The target is the spore cortex-lytic protein from Eubacteriales.

Target sequence: MPSQGYLFARVFTSDAMIPVEDATVTVTQISPEGLVELLAVWLTDESGKTDMLMVPTPDLAASQAPSEEQPFASVNITAEHPLYERIIVRDVQVFPNTVSEQELQLIPLNEFPEVWDQTESFDVPPQNL

Starting antibody Fv, numbered sequentially along each chain: VH: EVQLVQSGAEVKKPGSSVKVSCKASGGSSRNIIFSWVRQAPGQGLEWMGAIFVVFDLANYAQKFQGRVTITADESTSTAYMELSSLRSEDTAVYYCARNYDDAIYPFYWGQGTLVTVSS VL: NFMLTQPHSVSESPGKTVTISCTRSSGSIGSNFVQWYQQRPGSAPTTVIYEDNKRASGVPDRFSGSIDSSSNSASLTISGLKTEDEADYYCQSADLEILVLVFGGGTKLTVL

Structure prediction before any mutation:
């Protein structure tokens, strides 16, 4: 893949676009061999933003097709946070020479947010809740 | 359309600093990148650096590393370039430029700011 | 890092066609979009071509951009030359691995 684009995510909740800090955002890609490749793991900042990832994309020479459509790379993005349901967004397009922003809306959990995250850690110290 | 308006011309002494501003208006891109490009008299365009406003992340040309600081104020849509330890060789027109849509390349250009460094 | 090499100057008569080359020293010219900027004397640069071959708004269709992978170069072609086309022209690309923009040295176009 001779070209490159950039990708980052914003994680928020509700229609009011409330940012979600400390969400874990994972970027993966399926290799030509069919294996899952990990491209990035981030924590969101106080604005709900991740860092930026350089993503290899197909050669721009292919973009000279009659349609003038740019080629792109596809990635999968997962967002996780103890207070929210996990979300997976598949086939996120990353175009060459472009910054792509993926917006991820998380849905609050119905129970105490950290309970399911601690199922194996019920034996942990009392402060771990 | 995006319009870029830069601060006025400045005359500076060697060893001092200059800070040039660039205010953007119009457009709706979320991933704004400001580039700073200078042009000495009779010379070509020289890229100094750029800032990804969303990340407050600046990259600099190696030649200017340590002397240039590029910042932005997202609330006012204004970028700044500060060049320190000025020399006579820094006499140039300083341009700001802004990316097209969410692309990484400069597309919209400011009018330029003449900075003259003389004793 | 790579360099973009342009001829220092080109000249041609009104009504004729000129081509300004932009050769990349290492890596593929097709890896990154090439832009072309026009700078008239005493003025700021303006974008005439972006993304290899797209004309900026208001740019006449006599301006065109192209990529030649075999010579590892980009070209700006101006047909039907007019005296107002007399300007300096700069190509630009990027090294996206280190996020650095690269300008060609510029070409002075004279319309005789």
């Amino acid at each position: 893949m001779p070209s490159q684009g950039y990708l980052f995510a914003r994680v928020f909740t509700s229609d009011a676009m409330i940012p979600v800090e400390d969400a874990t955002v994972t970027v993966t890609q399926i290799s030509p061999e069919g294996l899952v490749e990990l491209l990035a793991v981030w924590l969101t900042d106080e604005s709900g933003k991740t860092d930026m990832l350089m993503v290899p994309t197909p050669d721009l020479a292919a973009s000279q097709a009659p349609s003038e459509e740019q080629p792109f790379a596809s990635v999968n993005i997962t967002a996780e946070h103890p207070l929210y349901e996990r979300i997976i967004v598949r086939d996120v397009q990353v175009f060459p020479n472009t910054v792509s922003e993926q917006e991820l809306q998380l849905i609050p959990l119905n129970e105490f947010p950290e309970v399911w995250d601690q199922t194996e850690s019920f034996d942990v110290p009392p402060q771990n809740l | 359309e995006v319009q870029l308006v830069q601060s006025g011309a400045e005359v500076k002494k060697p060893g001092s600093s200059v800070k040039v501003s660039c205010k953007a208006s119009g457009g709706s891109s979320r991933n704004i990148i400001f580039s700073w490009v200078r042009q000495a008299p009779g010379q070509g365009l020289e890229w100094m650096g750029a800032i990804f406003v969303v990340f407050d992340l600046a990259n600099y040309a190696q030649k200017f590393q340590g002397r240039v600081t590029i910042t932005a104020d997202e609330s006012t849509s204004t970028a700044y370039m500060e060049l320190s330890s000025l020399r006579s060789e820094d006499t140039a027109v300083y341009y700001c430029a802004r990316n097209y849509d969410d692309a990484i390349y400069p597309f919209y250009w400011g009018q330029g700011t003449l900075v003259t460094v003389s004793s | 890092n790579f360099m973009l090499t342009q001829p220092h100057s080109v000249s041609e008569s009104p009504g004729k066609t000129v081509t300004i080359s932009c050769t990349r020293s290492s890596g593929s010219i097709g890896s990154n979009f090439v832009q072309w900027y026009q700078q008239r004397p005493g003025s700021a640069p303006t974008t005439v071509i972006y993304e290899d071959n797209k004309r900026a708004s208001g740019v006449p269709d006599r301006f065109s951009g192209s990529i030649d992978s075999s010579s590892n170069s980009a070209s700006l072609t101006i047909s039907g030359l007019k005296t107002e086309d007399e300007a300096d022209y700069y190509c630009q690309s990027a090294d996206l691995e280190i996020l650095v923009l690269v300008f060609g040295g510029g070409t002075k176009l004279t319309v005789l």

All structures and binding effects described here are computed rather than measured.

## Trial 1: Heavy F52->Y

This mutation adds a hydroxyl to a ring that rests against target M52. It is predicted to weaken binding. The variant has no reliable pose, but a polar group may suit this hydrophobic contact poorly.

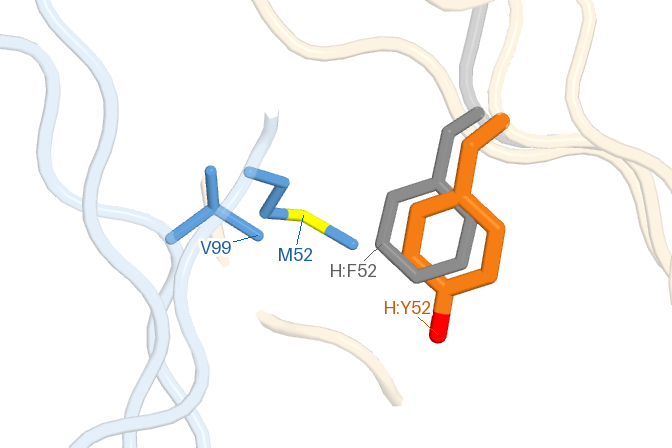
Heavy F52->Y, with the old side chain in gray, the new one in orange, and target M52 and V99 in blue. Each close-up shows one of several predicted models, with close polar atoms joined by dashes; a bond that most other predictions lack is treated as absent in the text.

## Trial 2: Heavy R30->Y

Heavy R30 forms salt bridges with target E101 and E103. Tyrosine here is predicted to weaken binding. Its placement is uncertain, though losing the positive charge beside two carboxylates is a likely cause.

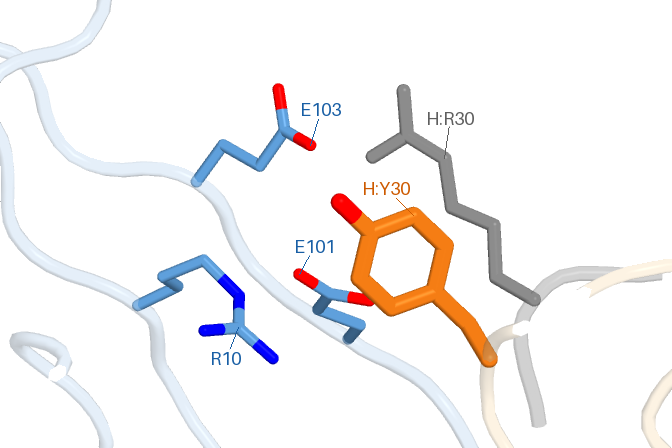
Heavy R30->Y beside target R10, E101 and E103.

## Trial 3: Heavy D102->N

The backbone of heavy D102 hydrogen-bonds to that of target V99. Exchanging the acid for its amide leaves predicted binding about the same, and the mutation is not kept. The bond persists, presumably because it needs no side-chain charge.

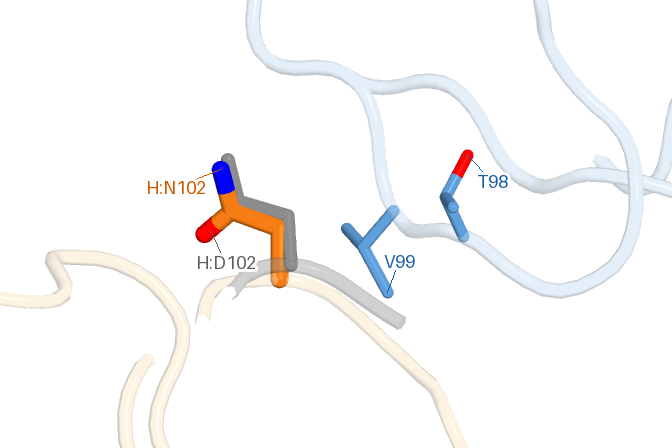
Heavy D102->N with target T98 and V99.

## Trial 4: Light F33->V

Light F33 lies against target L60, Q70 and N97, with a backbone hydrogen bond to N97. Valine is predicted to weaken binding. The new contacts are unclear, but a short, branched side chain probably cannot span the same surface.

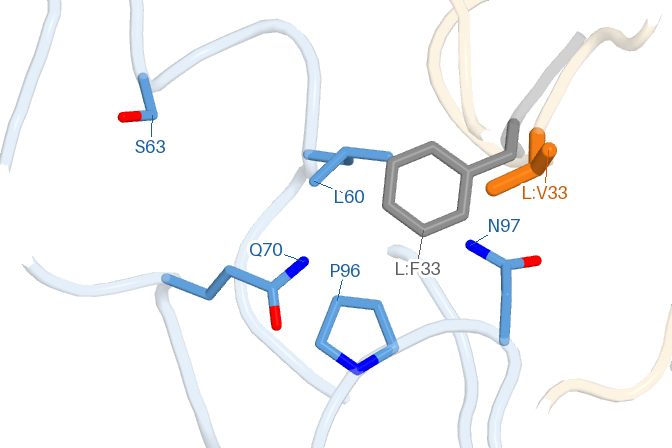
Light F33->V among target L60, Q70 and N97.

## Trial 5: Light F33->S

Small, polar serine replaces the same ring over target L60, Q70 and N97. Predicted binding weakens, and no dependable pose emerges. Together with valine, this suggests that the site favors a broad side chain.

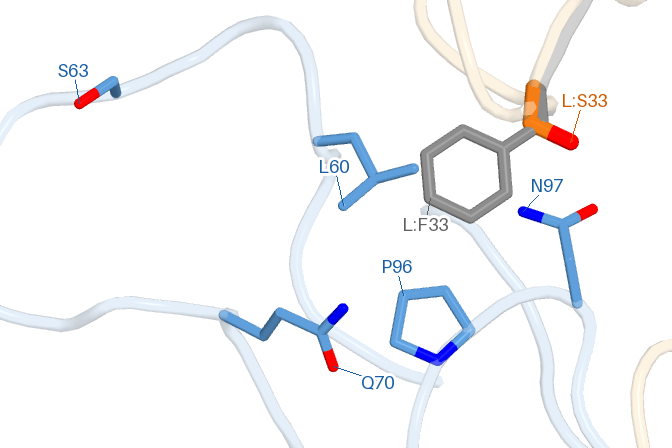
Light F33->S among target L60, Q70 and N97.

## Trial 6: Heavy F55->Y + light S31->F

Heavy F55 touches target F8, D51 and M52, while light S31 makes a backbone hydrogen bond to target S3. The pair is predicted to weaken binding. Either larger side chain might crowd the interface, but the structure is uncertain and their effects cannot be separated.

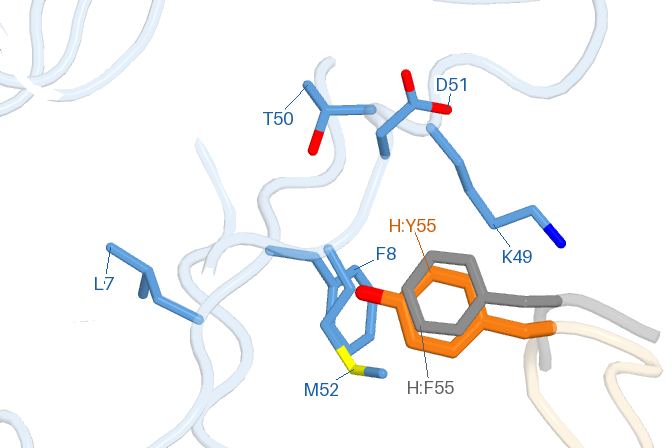
Heavy F55->Y near target F8, K49, D51 and M52.

## Trial 7: Heavy F55->V

Valine replaces the ring that meets target F8, D51 and M52. The mutation is predicted to strengthen binding, and this variant replaces the starting design as the current lead.

Heavy V55 still touches target F8 and M52. Target K49 gains a backbone hydrogen bond with heavy V54 and a salt bridge with heavy E74, in the framework. Heavy L57 reaches target M52, while light F33 loses target Q70. The smaller side chain may let its neighbors settle closer to the target.

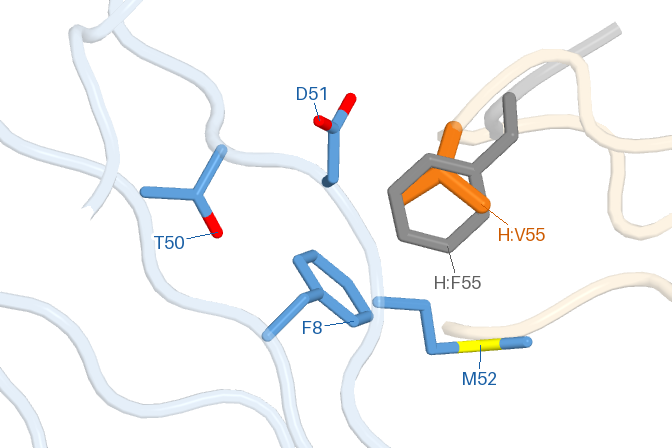
Heavy F55->V with target F8, T50, D51 and M52.

## Trial 8: Heavy P106->I + light E97->L

Heavy P106 has no lasting target contact, and light E97 lies against target Q4. Together, the mutations are predicted to strengthen binding, and both join the current lead.

Light L97 keeps target Q4 and adds M54, a natural hydrophobic partner. Heavy I106 also lacks a steady contact, though removing proline could alter its loop's shape. This trial cannot assign credit to either mutation.

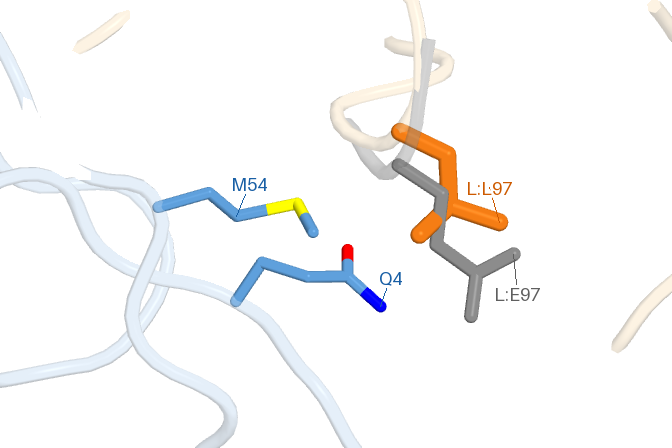
Light E97->L beside target Q4 and M54.

## Trial 9: Light L96->F

Light L96 nestles against target Q4 and N97 and makes a backbone hydrogen bond to target Y6. Phenylalanine is predicted to weaken binding sharply. The variant cannot be placed reliably, but the ring may be too bulky for this spot.

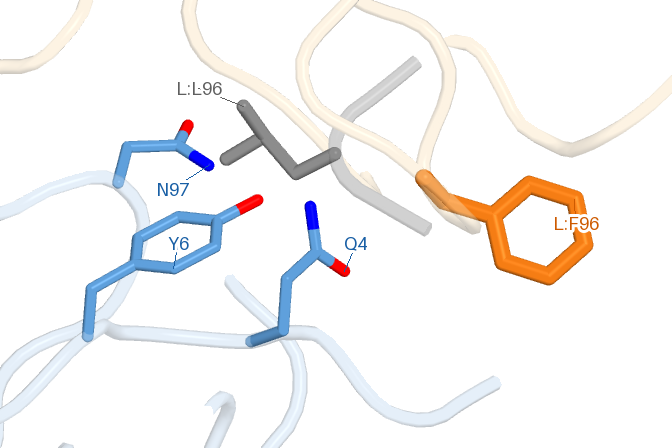
Light L96->F with target Q4, Y6 and N97.

## Trial 10: Light L97->D

Aspartate replaces the leucine touching target Q4 and M54. Predicted binding is essentially unchanged, so the current lead keeps leucine. Light D97 hydrogen-bonds to target Q4, which may offset the lost packing. Alternatively, this position may matter little, with the gain in trial 8 owing more to heavy P106->I.

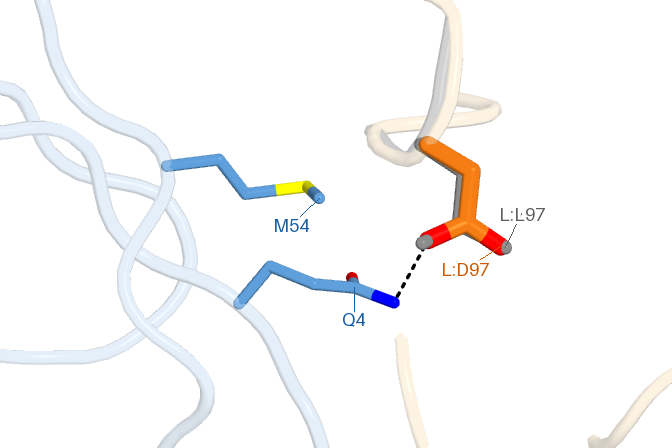
Light L97->D beside target Q4 and M54.

## Trial 11: Light L99->I

Light L99 leans on the ring of target Y6. Its isomer is predicted to weaken binding greatly. Isoleucine holds no steady target contact, suggesting that shape matters here as well as hydrophobicity.

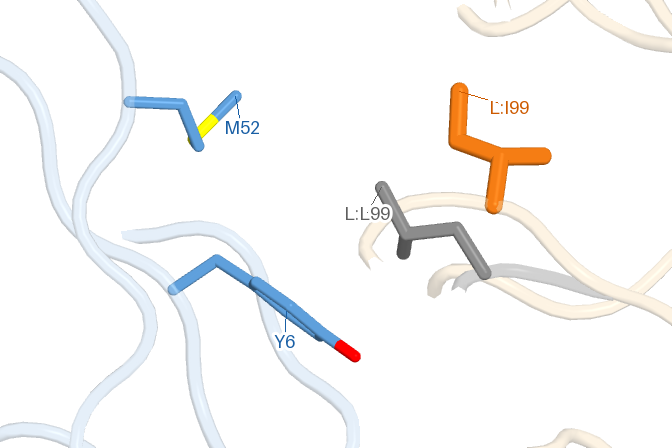
Light L99->I near target Y6 and M52.

## Trial 12: Heavy I104->F

Heavy I104 contacts target Y6, N97, T98 and V99, and its backbone pairs with that of N97. With phenylalanine, predicted binding is far weaker. No trustworthy pose results, but the larger ring could push the paired backbones apart.

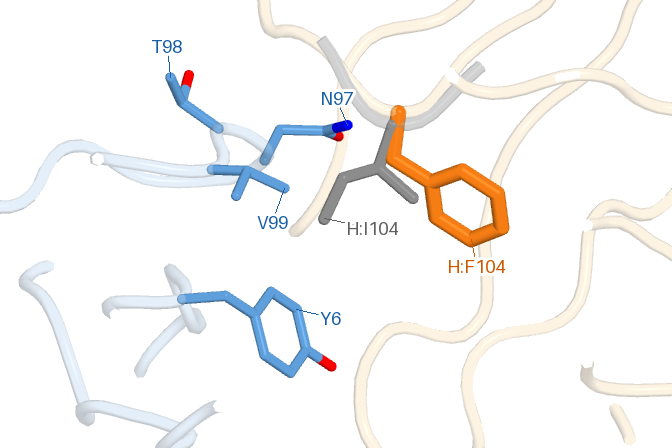
Heavy I104->F among target Y6, N97, T98 and V99.

## Trial 13: Light L99->E

This mutation puts a charge where leucine meets target Y6. It is predicted to weaken binding severely. The geometry is unresolved, though glutamate, like isoleucine, probably fails to reproduce leucine's fit against the ring.

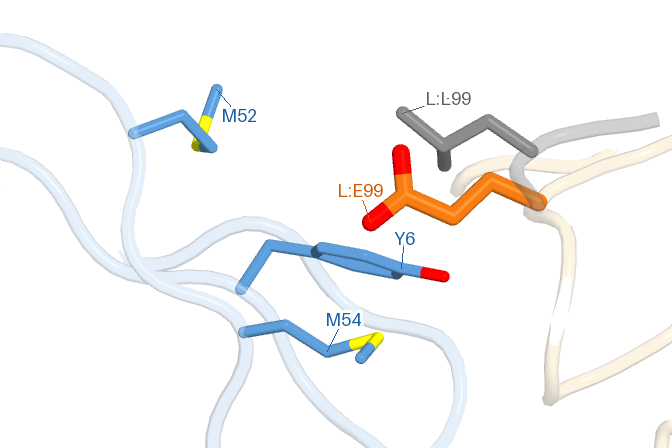
Light L99->E near target Y6, M52 and M54.

## Trial 14: Heavy V55->F + heavy D102->N

In the current lead, heavy V55 touches target F8, and heavy D102 pairs with the backbone of target V99. The combination is predicted to weaken binding greatly.

Heavy F55 again contacts target F8, D51 and M52, and heavy N102 keeps the backbone bond. Trials 3 and 7 point to the restored ring as the likelier cause, although neither mutation is tested alone in this background. A side chain can touch more of the target without improving the overall fit.

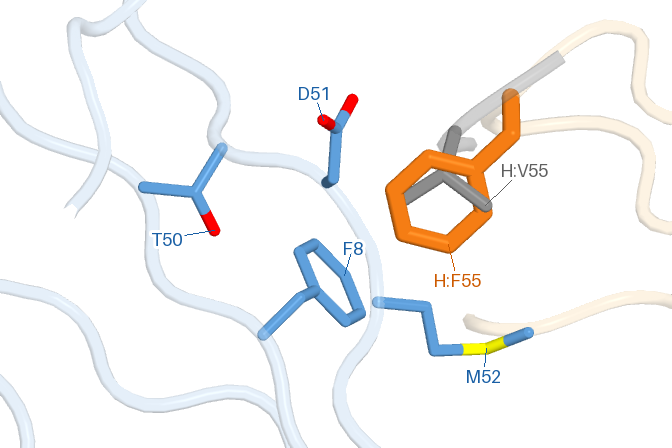
Heavy V55->F with target F8, T50, D51 and M52.

## Trial 15: Heavy D102->V

Valine replaces the aspartate whose backbone bonds to target V99. Predicted binding falls steeply, and the pose becomes uncertain. Since asparagine is tolerated in trial 3, valine's branching or lack of polarity seems a likelier cause than the lost charge.

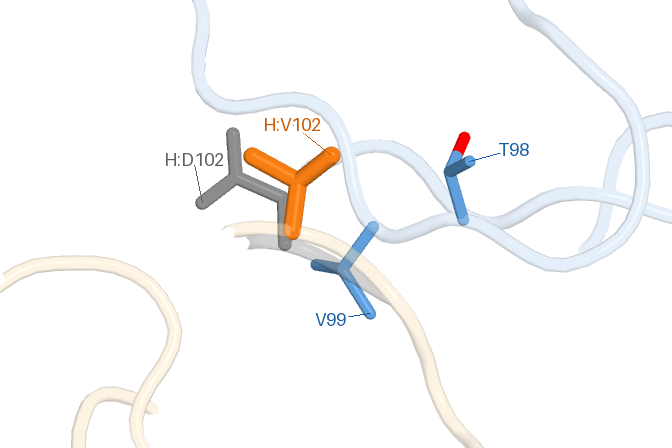
Heavy D102->V with target T98 and V99.

## Trial 16: Heavy F52->S + light L96->I

Heavy F52 now covers target M52 and V99. Light L96 touches target Q4 and N97, with its backbone bond to Y6. The two mutations are predicted to weaken binding drastically. Without a dependable structure, the lost ring and the shifted branch both remain plausible causes.

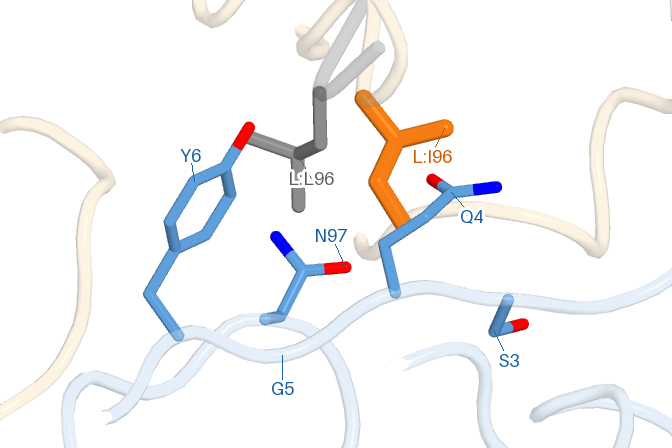
Light L96->I, overlaid on the earlier design's pose, near target Q4, Y6 and N97.

## Trial 17: Heavy A103->K

Heavy A103 only grazes target N97 and T98. Lysine is predicted to strengthen binding and enters the current lead. It hydrogen-bonds to target T98, which heavy D102 now also rests against. The longer side chain appears to supply a polar contact that alanine cannot make.

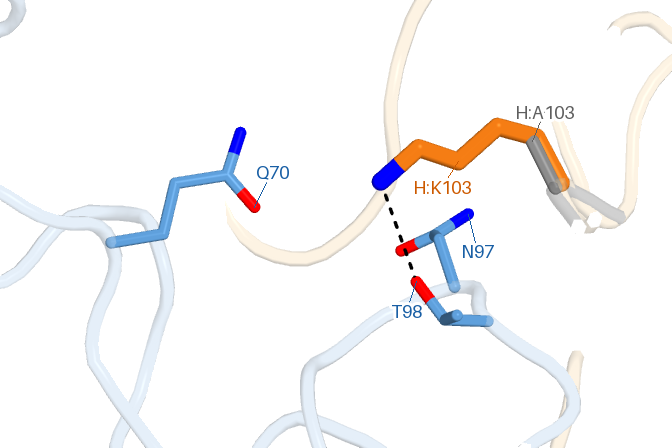
Heavy A103->K near target Q70, N97 and T98.

## The resulting design

The best design carries heavy F55->V + heavy A103->K + heavy P106->I + light E97->L. It is predicted to bind far more strongly than the starting antibody, with moderate confidence in the modelled interface.

Final sequence: VH: EVQLVQSGAEVKKPGSSVKVSCKASGGSSRNIIFSWVRQAPGQGLEWMGAIFVVVDLANYAQKFQGRVTITADESTSTAYMELSSLRSEDTAVYYCARNYDDKIYIFYWGQGTLVTVSS VL: NFMLTQPHSVSESPGKTVTISCTRSSGSIGSNFVQWYQQRPGSAPTTVIYEDNKRASGVPDRFSGSIDSSSNSASLTISGLKTEDEADYYCQSADLLILVLVFGGGTKLTVL

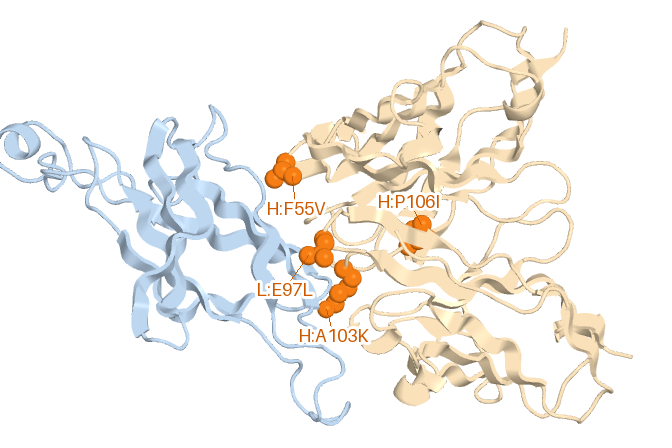
The whole final complex, with the target in pale blue, the antibody in pale orange and the mutated side chains as orange spheres.

## What this target wants

The predictions favor a heavy-chain CDR3 that follows target N97 to V99, held by backbone hydrogen bonds from heavy D102 and I104. They support aspartate or perhaps asparagine at heavy 102, lysine at 103 to bond with target T98, and isoleucine at 104.

Around target F8 and M52, they favor phenylalanine at heavy 52 and compact valine at heavy 55, while heavy R30 supplies a positive charge for target E101. Light F33 provides a broad ring for target L60 and N97, and leucines at light 96 and 99 fit around target Q4 and Y6. Light 97 is more permissive, accepting leucine or aspartate. Heavy I106 may help indirectly, but is never tested alone.

The predictions argue against rings at heavy 55, heavy 104 and light 96, tyrosine at heavy 30 or 52, valine at heavy 102, and small residues at light 33. At light 99, they disfavor both glutamate and the seemingly conservative isoleucine.